Side-chain swaps in a nanobody directed at a bacterial periplasmic heavy metal sensor

An isoleucine at the very end of the target's chain marks the binding site on this bacterial periplasmic heavy metal sensor, where a short terminal loop lies beside helices rich in nonpolar residues and arginines. All structures and changes in binding described here are computed, not measured.

Target sequence: MEDGAGSFGVRRPLRFMAHRLELREEQVAELAAILDEMKTERAQAAVDHRRSVGVFADALAGEAFDEKAALEAAASRVKSAERLRDAVVRTLKRTHALLDADQRKQLAYLLRSGQLTI

Starting nanobody: EVQLQASGGGLVQAGGSLRLSCAASGSIFIIYTMAWYRQSPGKERELVAKSSILGTSYADSVKGRFTISNDAAKNTVDLQMNSLKPEDTAVYYCNAALLIFSIPDDSEDSVWGQGTQVTVSS

Numbering is sequential along each chain, without an antibody scheme. Swaps always refer to the binder and come in pairs, so neither partner alone can be credited with an outcome. The starting nanobody is the initial running best.

With I30L and I103G, the binder is predicted to fall far below the running best. I30 in CDR1 rests on target A81, and I103 in CDR3 on target R11 and F16. The mutant has no reliable pose, perhaps because glycine removes a nonpolar contact and loosens the loop.

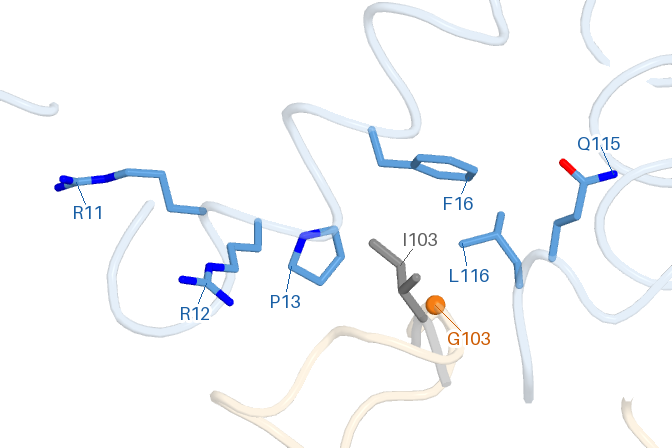
I103G near target R11, P13 and F16, with the old side chain gray, the new one orange and target residues blue. These views use one predicted model apiece and draw its polar contacts as dashes; the text follows the consensus of the predictions, so the two can differ.

The I100F, S102Y mutant is dropped, as it is predicted to bind much worse. In CDR3, I100 lies among target M38, V88, T91, L92 and I118, while S102 pairs its backbone with target T117. No dependable pose emerges, and two added rings may be too bulky here.

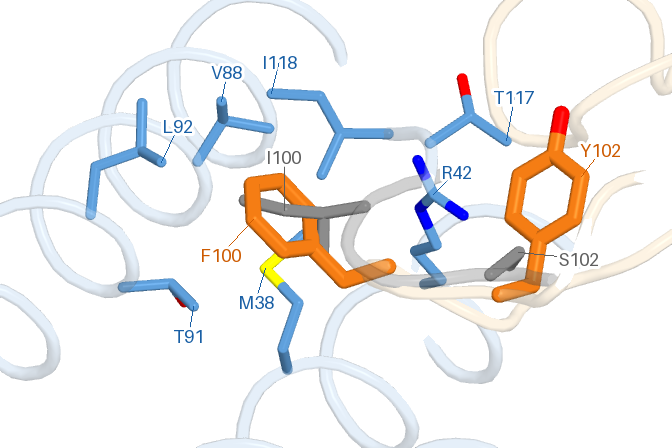
I100F and S102Y with target M38, V88, T91, L92 and T117.

The binder is changed by I31L and I100S, and a large enhancement of binding is predicted. L31 in CDR1 keeps the contact with target R42 and adds A46. S100 retains only target M38 from the isoleucine's broad patch. Binder T33 loses its hold on target T117 and I118, while framework Y37 gains a hydrogen bond to the target G114 backbone. A smaller residue at 100 may let the binder settle differently. Both swaps are carried forward.

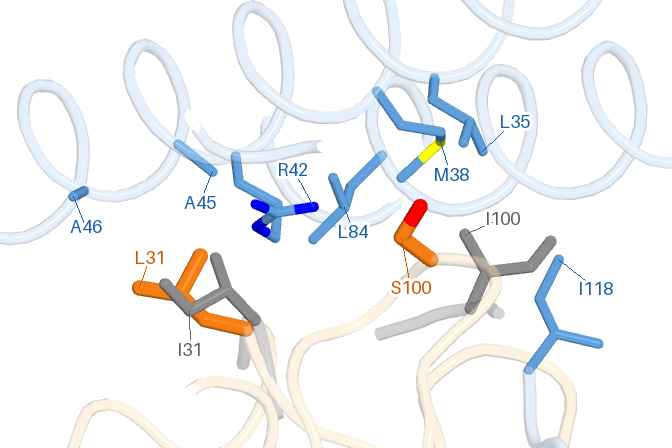
I31L and I100S with target M38, R42 and A46.

Assessed with S100I and F101Y, the binder is predicted to underperform the running best. F101 in CDR3 fills a largely nonpolar pocket of target M17, L35, T91, L92, T95, L107, L111, L116 and I118. Tyrosine hydrogen-bonds to T95 there but loses L107 and L111. I100 recovers most of its old contacts, yet binder K50 loses its hydrogen bond to target I118. The pocket may suit a plain ring better.

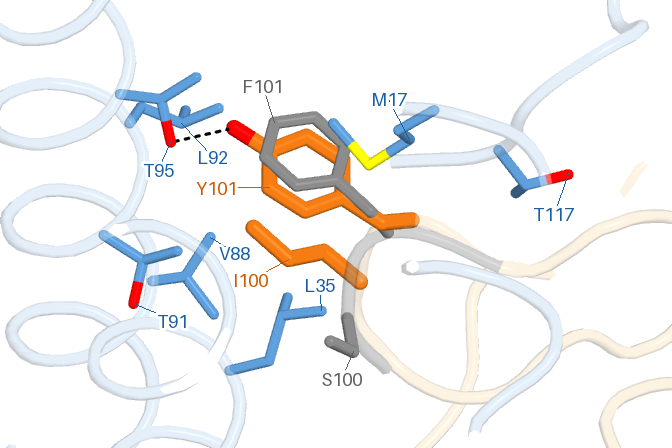
S100I and F101Y with target M17, L35, V88, L92 and T95.

The L98I, F101Y mutant is set aside, with far weaker predicted binding. L98 in CDR3 only grazes target R42, and the mutant cannot be placed with confidence. Branching near the backbone at 98 could compound the cost of a hydroxyl in the pocket.

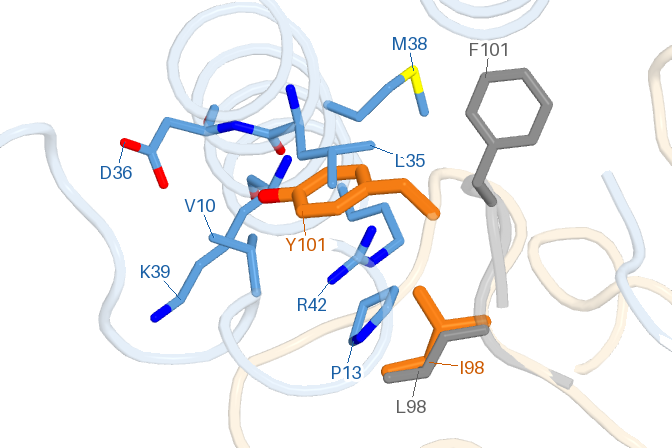
L98I and F101Y laid onto the earlier pose, near target L35, M38, K39 and R42.

Swapping in K50R and F101N brings a large predicted impairment. K50 in CDR2 hydrogen-bonds to the target I118 backbone, and F101 occupies the pocket. The new pose is uncertain, but small, polar asparagine seems a poor substitute for a ring among leucines.

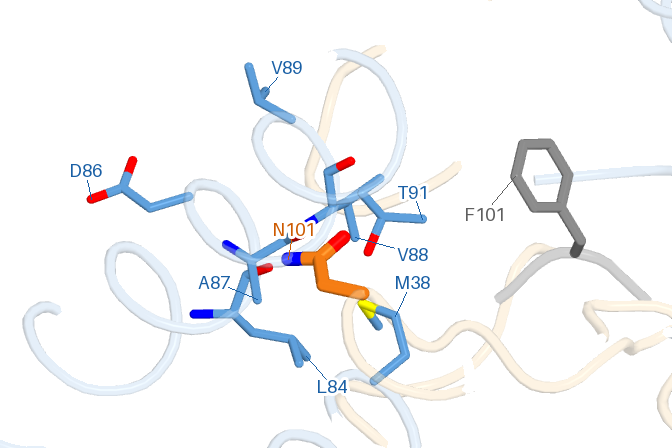
F101N laid onto the earlier pose, near target M38, L84, V88 and T91.

Carrying L54T and P104L, the binder is expected to trail the running best badly. L54 in CDR2 touches target V88, and P104 in CDR3 lies against target L116 and T117. No convincing pose is found. Threonine offers less nonpolar surface, and losing proline may relax the loop's shape.

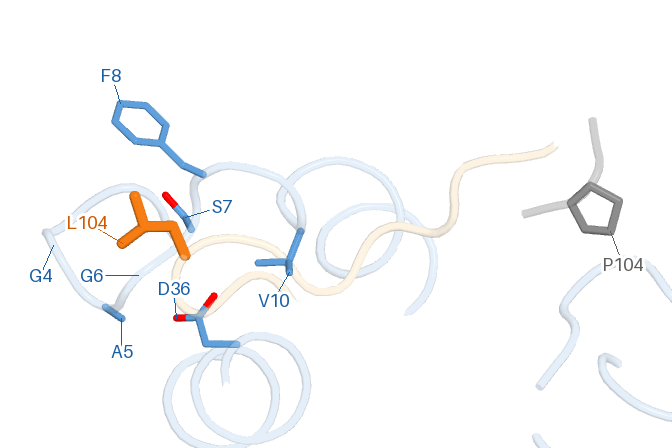
P104L laid onto the earlier pose, near target G6, S7, F8 and V10.

The L99G, S100I mutant is discarded, as its predicted binding is much poorer. L99 in CDR3 contacts target M38, L84 and V88, and its backbone hydrogen-bonds to R42. The mutant lacks a trustworthy pose. Glycine cannot cover that patch, and restoring bulk beside it evidently does not compensate.

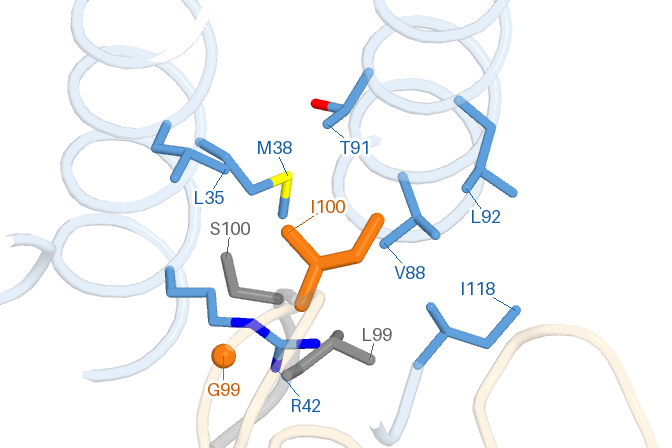
L99G and S100I with target M38, R42, V88 and L92.

After P104E and D109N, both in CDR3, the model predicts impaired binding. E104 merely brushes target G114 and Q115, abandoning proline's contacts with L116 and T117. N109 gains a hydrogen bond to the target G9 backbone, but binder D106 loses its salt bridge to target R12. The new bond apparently does not repay these losses.

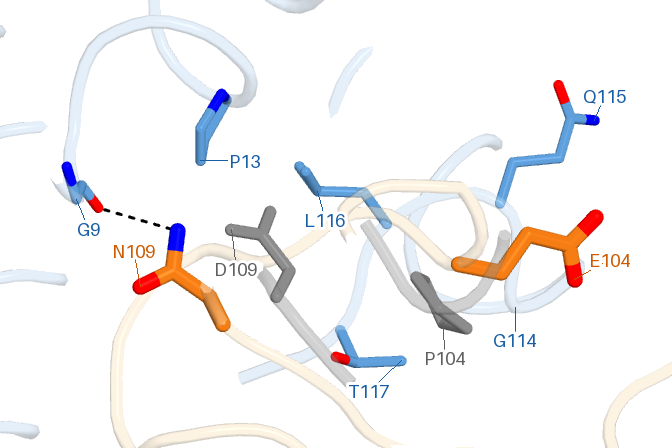
P104E and D109N with target G9, G114, Q115, L116 and T117.

With T33V and P104F, the binder is predicted to perform far worse than the running best. T33 in CDR1 makes only glancing contact with target T117 and I118, and no firm pose is obtained. Phenylalanine is nonpolar but cannot constrain the backbone as proline does, which may matter more.

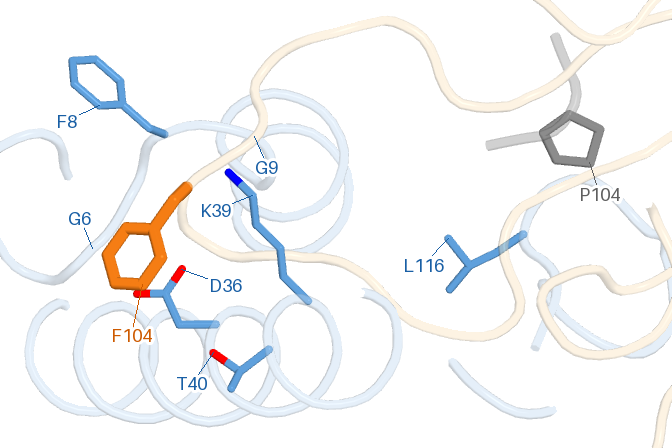
P104F laid onto the earlier pose, near target F8, G9, K39 and L116.

The S100N, F101E mutant is rejected on a much weaker binding prediction. Asparagine enlarges the side chain beside target M38, and glutamate replaces the pocket-filling ring. The pose is unresolved, but burying a charge in that pocket is probably costly.

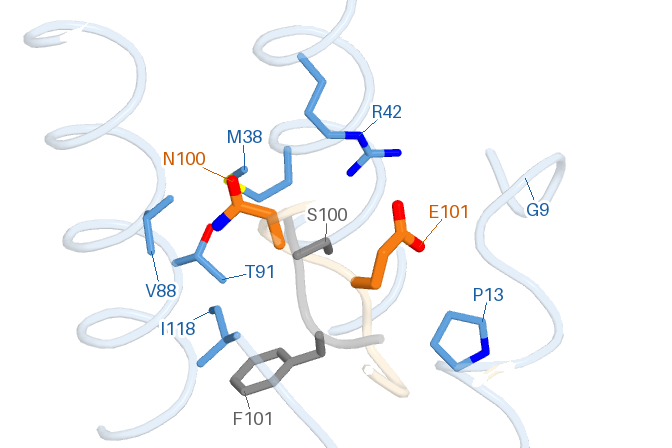
S100N and F101E laid onto the earlier pose, near target M38, R42, V88 and T91.

The binder is changed by L99Y and E108D in CDR3, and a large impairment is predicted. Y99 keeps target L84 and V88 but trades M38 for packing against R42, a contact that binder L31 loses. D108 preserves the salt bridge to target R12 without glutamate's packing. These modest shifts do not readily explain so large a decline.

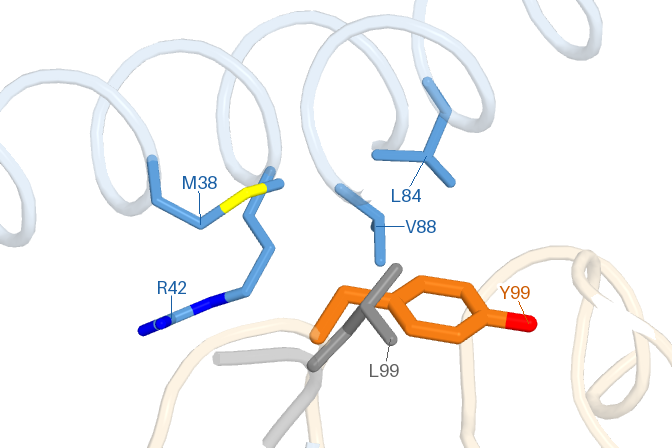
L99Y with target M38, R42, L84 and V88.

Assessed with I53L and I103L, the binder is predicted to outperform the running best. L53 in CDR2 keeps target R85 and exchanges A81 for L84. L103 adds target R12 to its contacts with P13 and F16. Leucine branches farther from the backbone and may reach these surfaces more comfortably. Both swaps are retained.

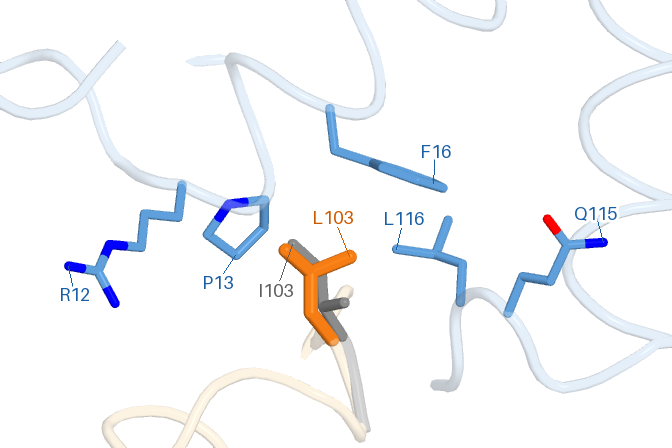
I103L with target R12, P13 and F16.

The I28Y, L54Y mutant is dropped, being predicted to bind less well. Y28 in CDR1 touches target H49 just as isoleucine does. Y54 keeps target V88 and adds packing and a hydrogen bond at I118, but binder F101 loses target L92. The added bulk may unseat that ring a little.

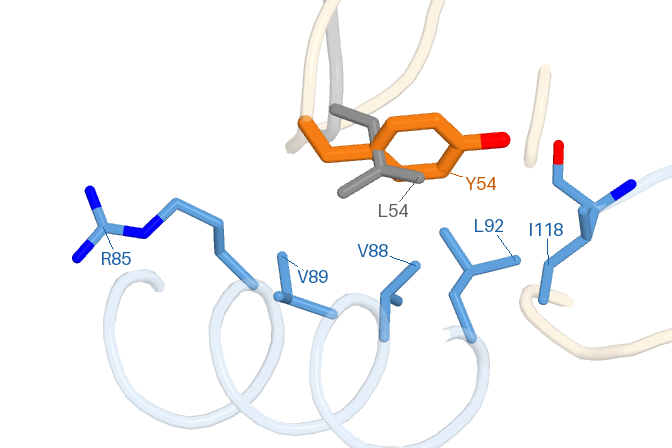
L54Y with target V88, L92 and I118.

From P104I and D109V follows a steep predicted loss of binding. In the running best, P104 touches target T117 and D109 touches target P13. The mutant has no credible pose, again consistent with a structural role for proline, although the lost charge may contribute.

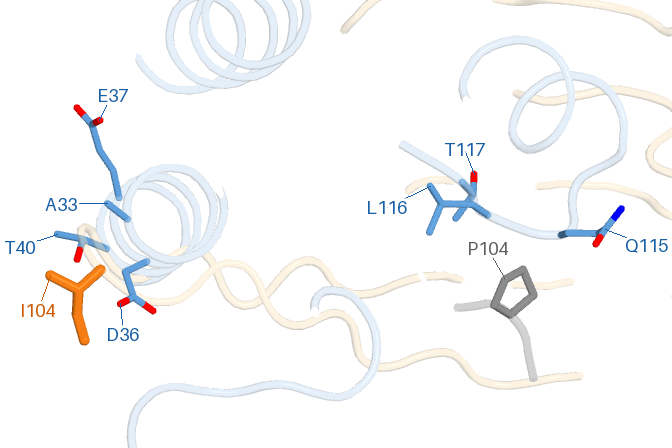
P104I laid onto the earlier pose, near target Q115, L116 and T117.

With I30G and S102T, the binder is expected to surpass the running best. G30 all but leaves target L84, while T102 keeps the backbone pairing with target T117. CDR1 rearranges: binder S27 hydrogen-bonds to target H49, and L31 reaches H49 and takes over from L99 the backbone hydrogen bond to target R42. Glycine may permit this shift, and threonine may favor an extended strand. Both swaps are carried forward.

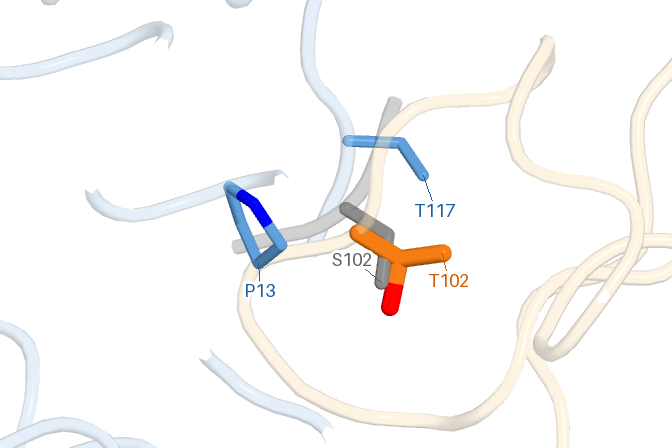
S102T with target P13 and T117.

The L31F, L103I mutant is set aside, with much worse predicted binding. F31 keeps target A45, A46 and H49 and reaches L84, but loses both packing and the hydrogen bond at R42. I103 touches the same residues as leucine, while binder D109 loses a salt bridge to target K39. The ring may be too large to sit against R42.

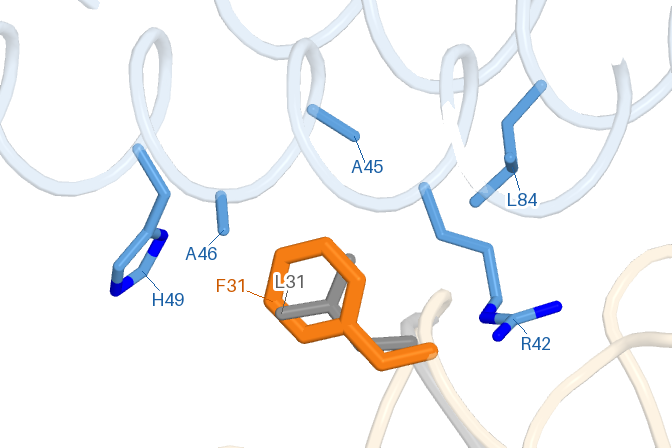
L31F with target R42, A45, A46, H49 and L84.

The binder is changed by T33S and S100T, and the predicted result is impairment. S33 makes no lasting contact. Where S100 only skims the target, T100 packs against target M38, V88 and T91 and hydrogen-bonds to R42, T117 and I118. However, binder L31 loses target H49 and its bond to R42, and L99 loses target V88. Gains at 100 appear to come at other residues' expense.

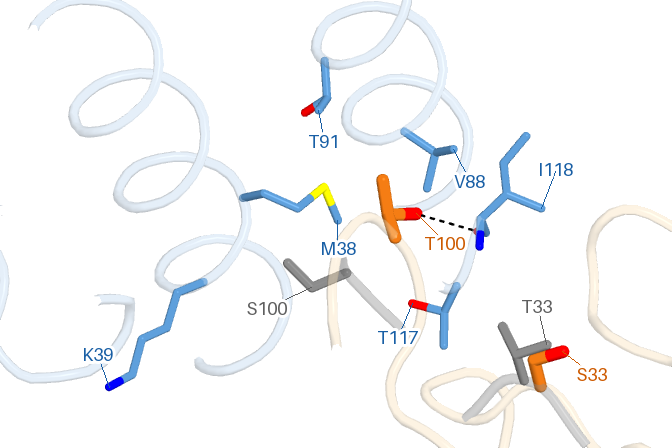
T33S and S100T with target M38, V88, T91, T117 and I118.

The best design overall carries I30G, I31L, I53L, I100S, S102T and I103L. It is predicted to bind far better than the start, through a confidently modelled interface.

Final nanobody: EVQLQASGGGLVQAGGSLRLSCAASGSIFGLYTMAWYRQSPGKERELVAKSSLLGTSYADSVKGRFTISNDAAKNTVDLQMNSLKPEDTAVYYCNAALLSFTLPDDSEDSVWGQGTQVTVSS

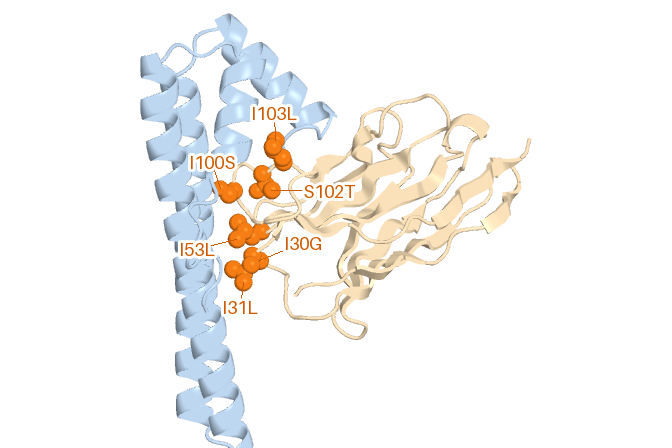
The final complex, with the target pale blue, the binder pale orange and side chains that differ from the start as orange spheres.

For this target, the predictions favor a CDR3 with phenylalanine at 101 in the nonpolar pocket, a small serine at 100, threonine at 102 pairing its backbone with target T117, and proline at 104. Leucines suit the surrounding surfaces: binder 31 on the target helix from R42 to H49, binder 53, 54 and 99 around target L84 and V88, and binder 103 against target R12, P13 and F16. Glycine at binder 30 accompanies the favored CDR1 arrangement. At the rim, binder D106 and D109 pair with target R12 and K39, while binder Y37 and K50 hydrogen-bond to the target's terminal loop. Allowing for the pairing of swaps, the predictions argue against polar groups at 101, replacing P104, enlarging S100, glycine at 99 or 103, and aromatic rings at 31, 54 or 99, even when a swap adds contacts.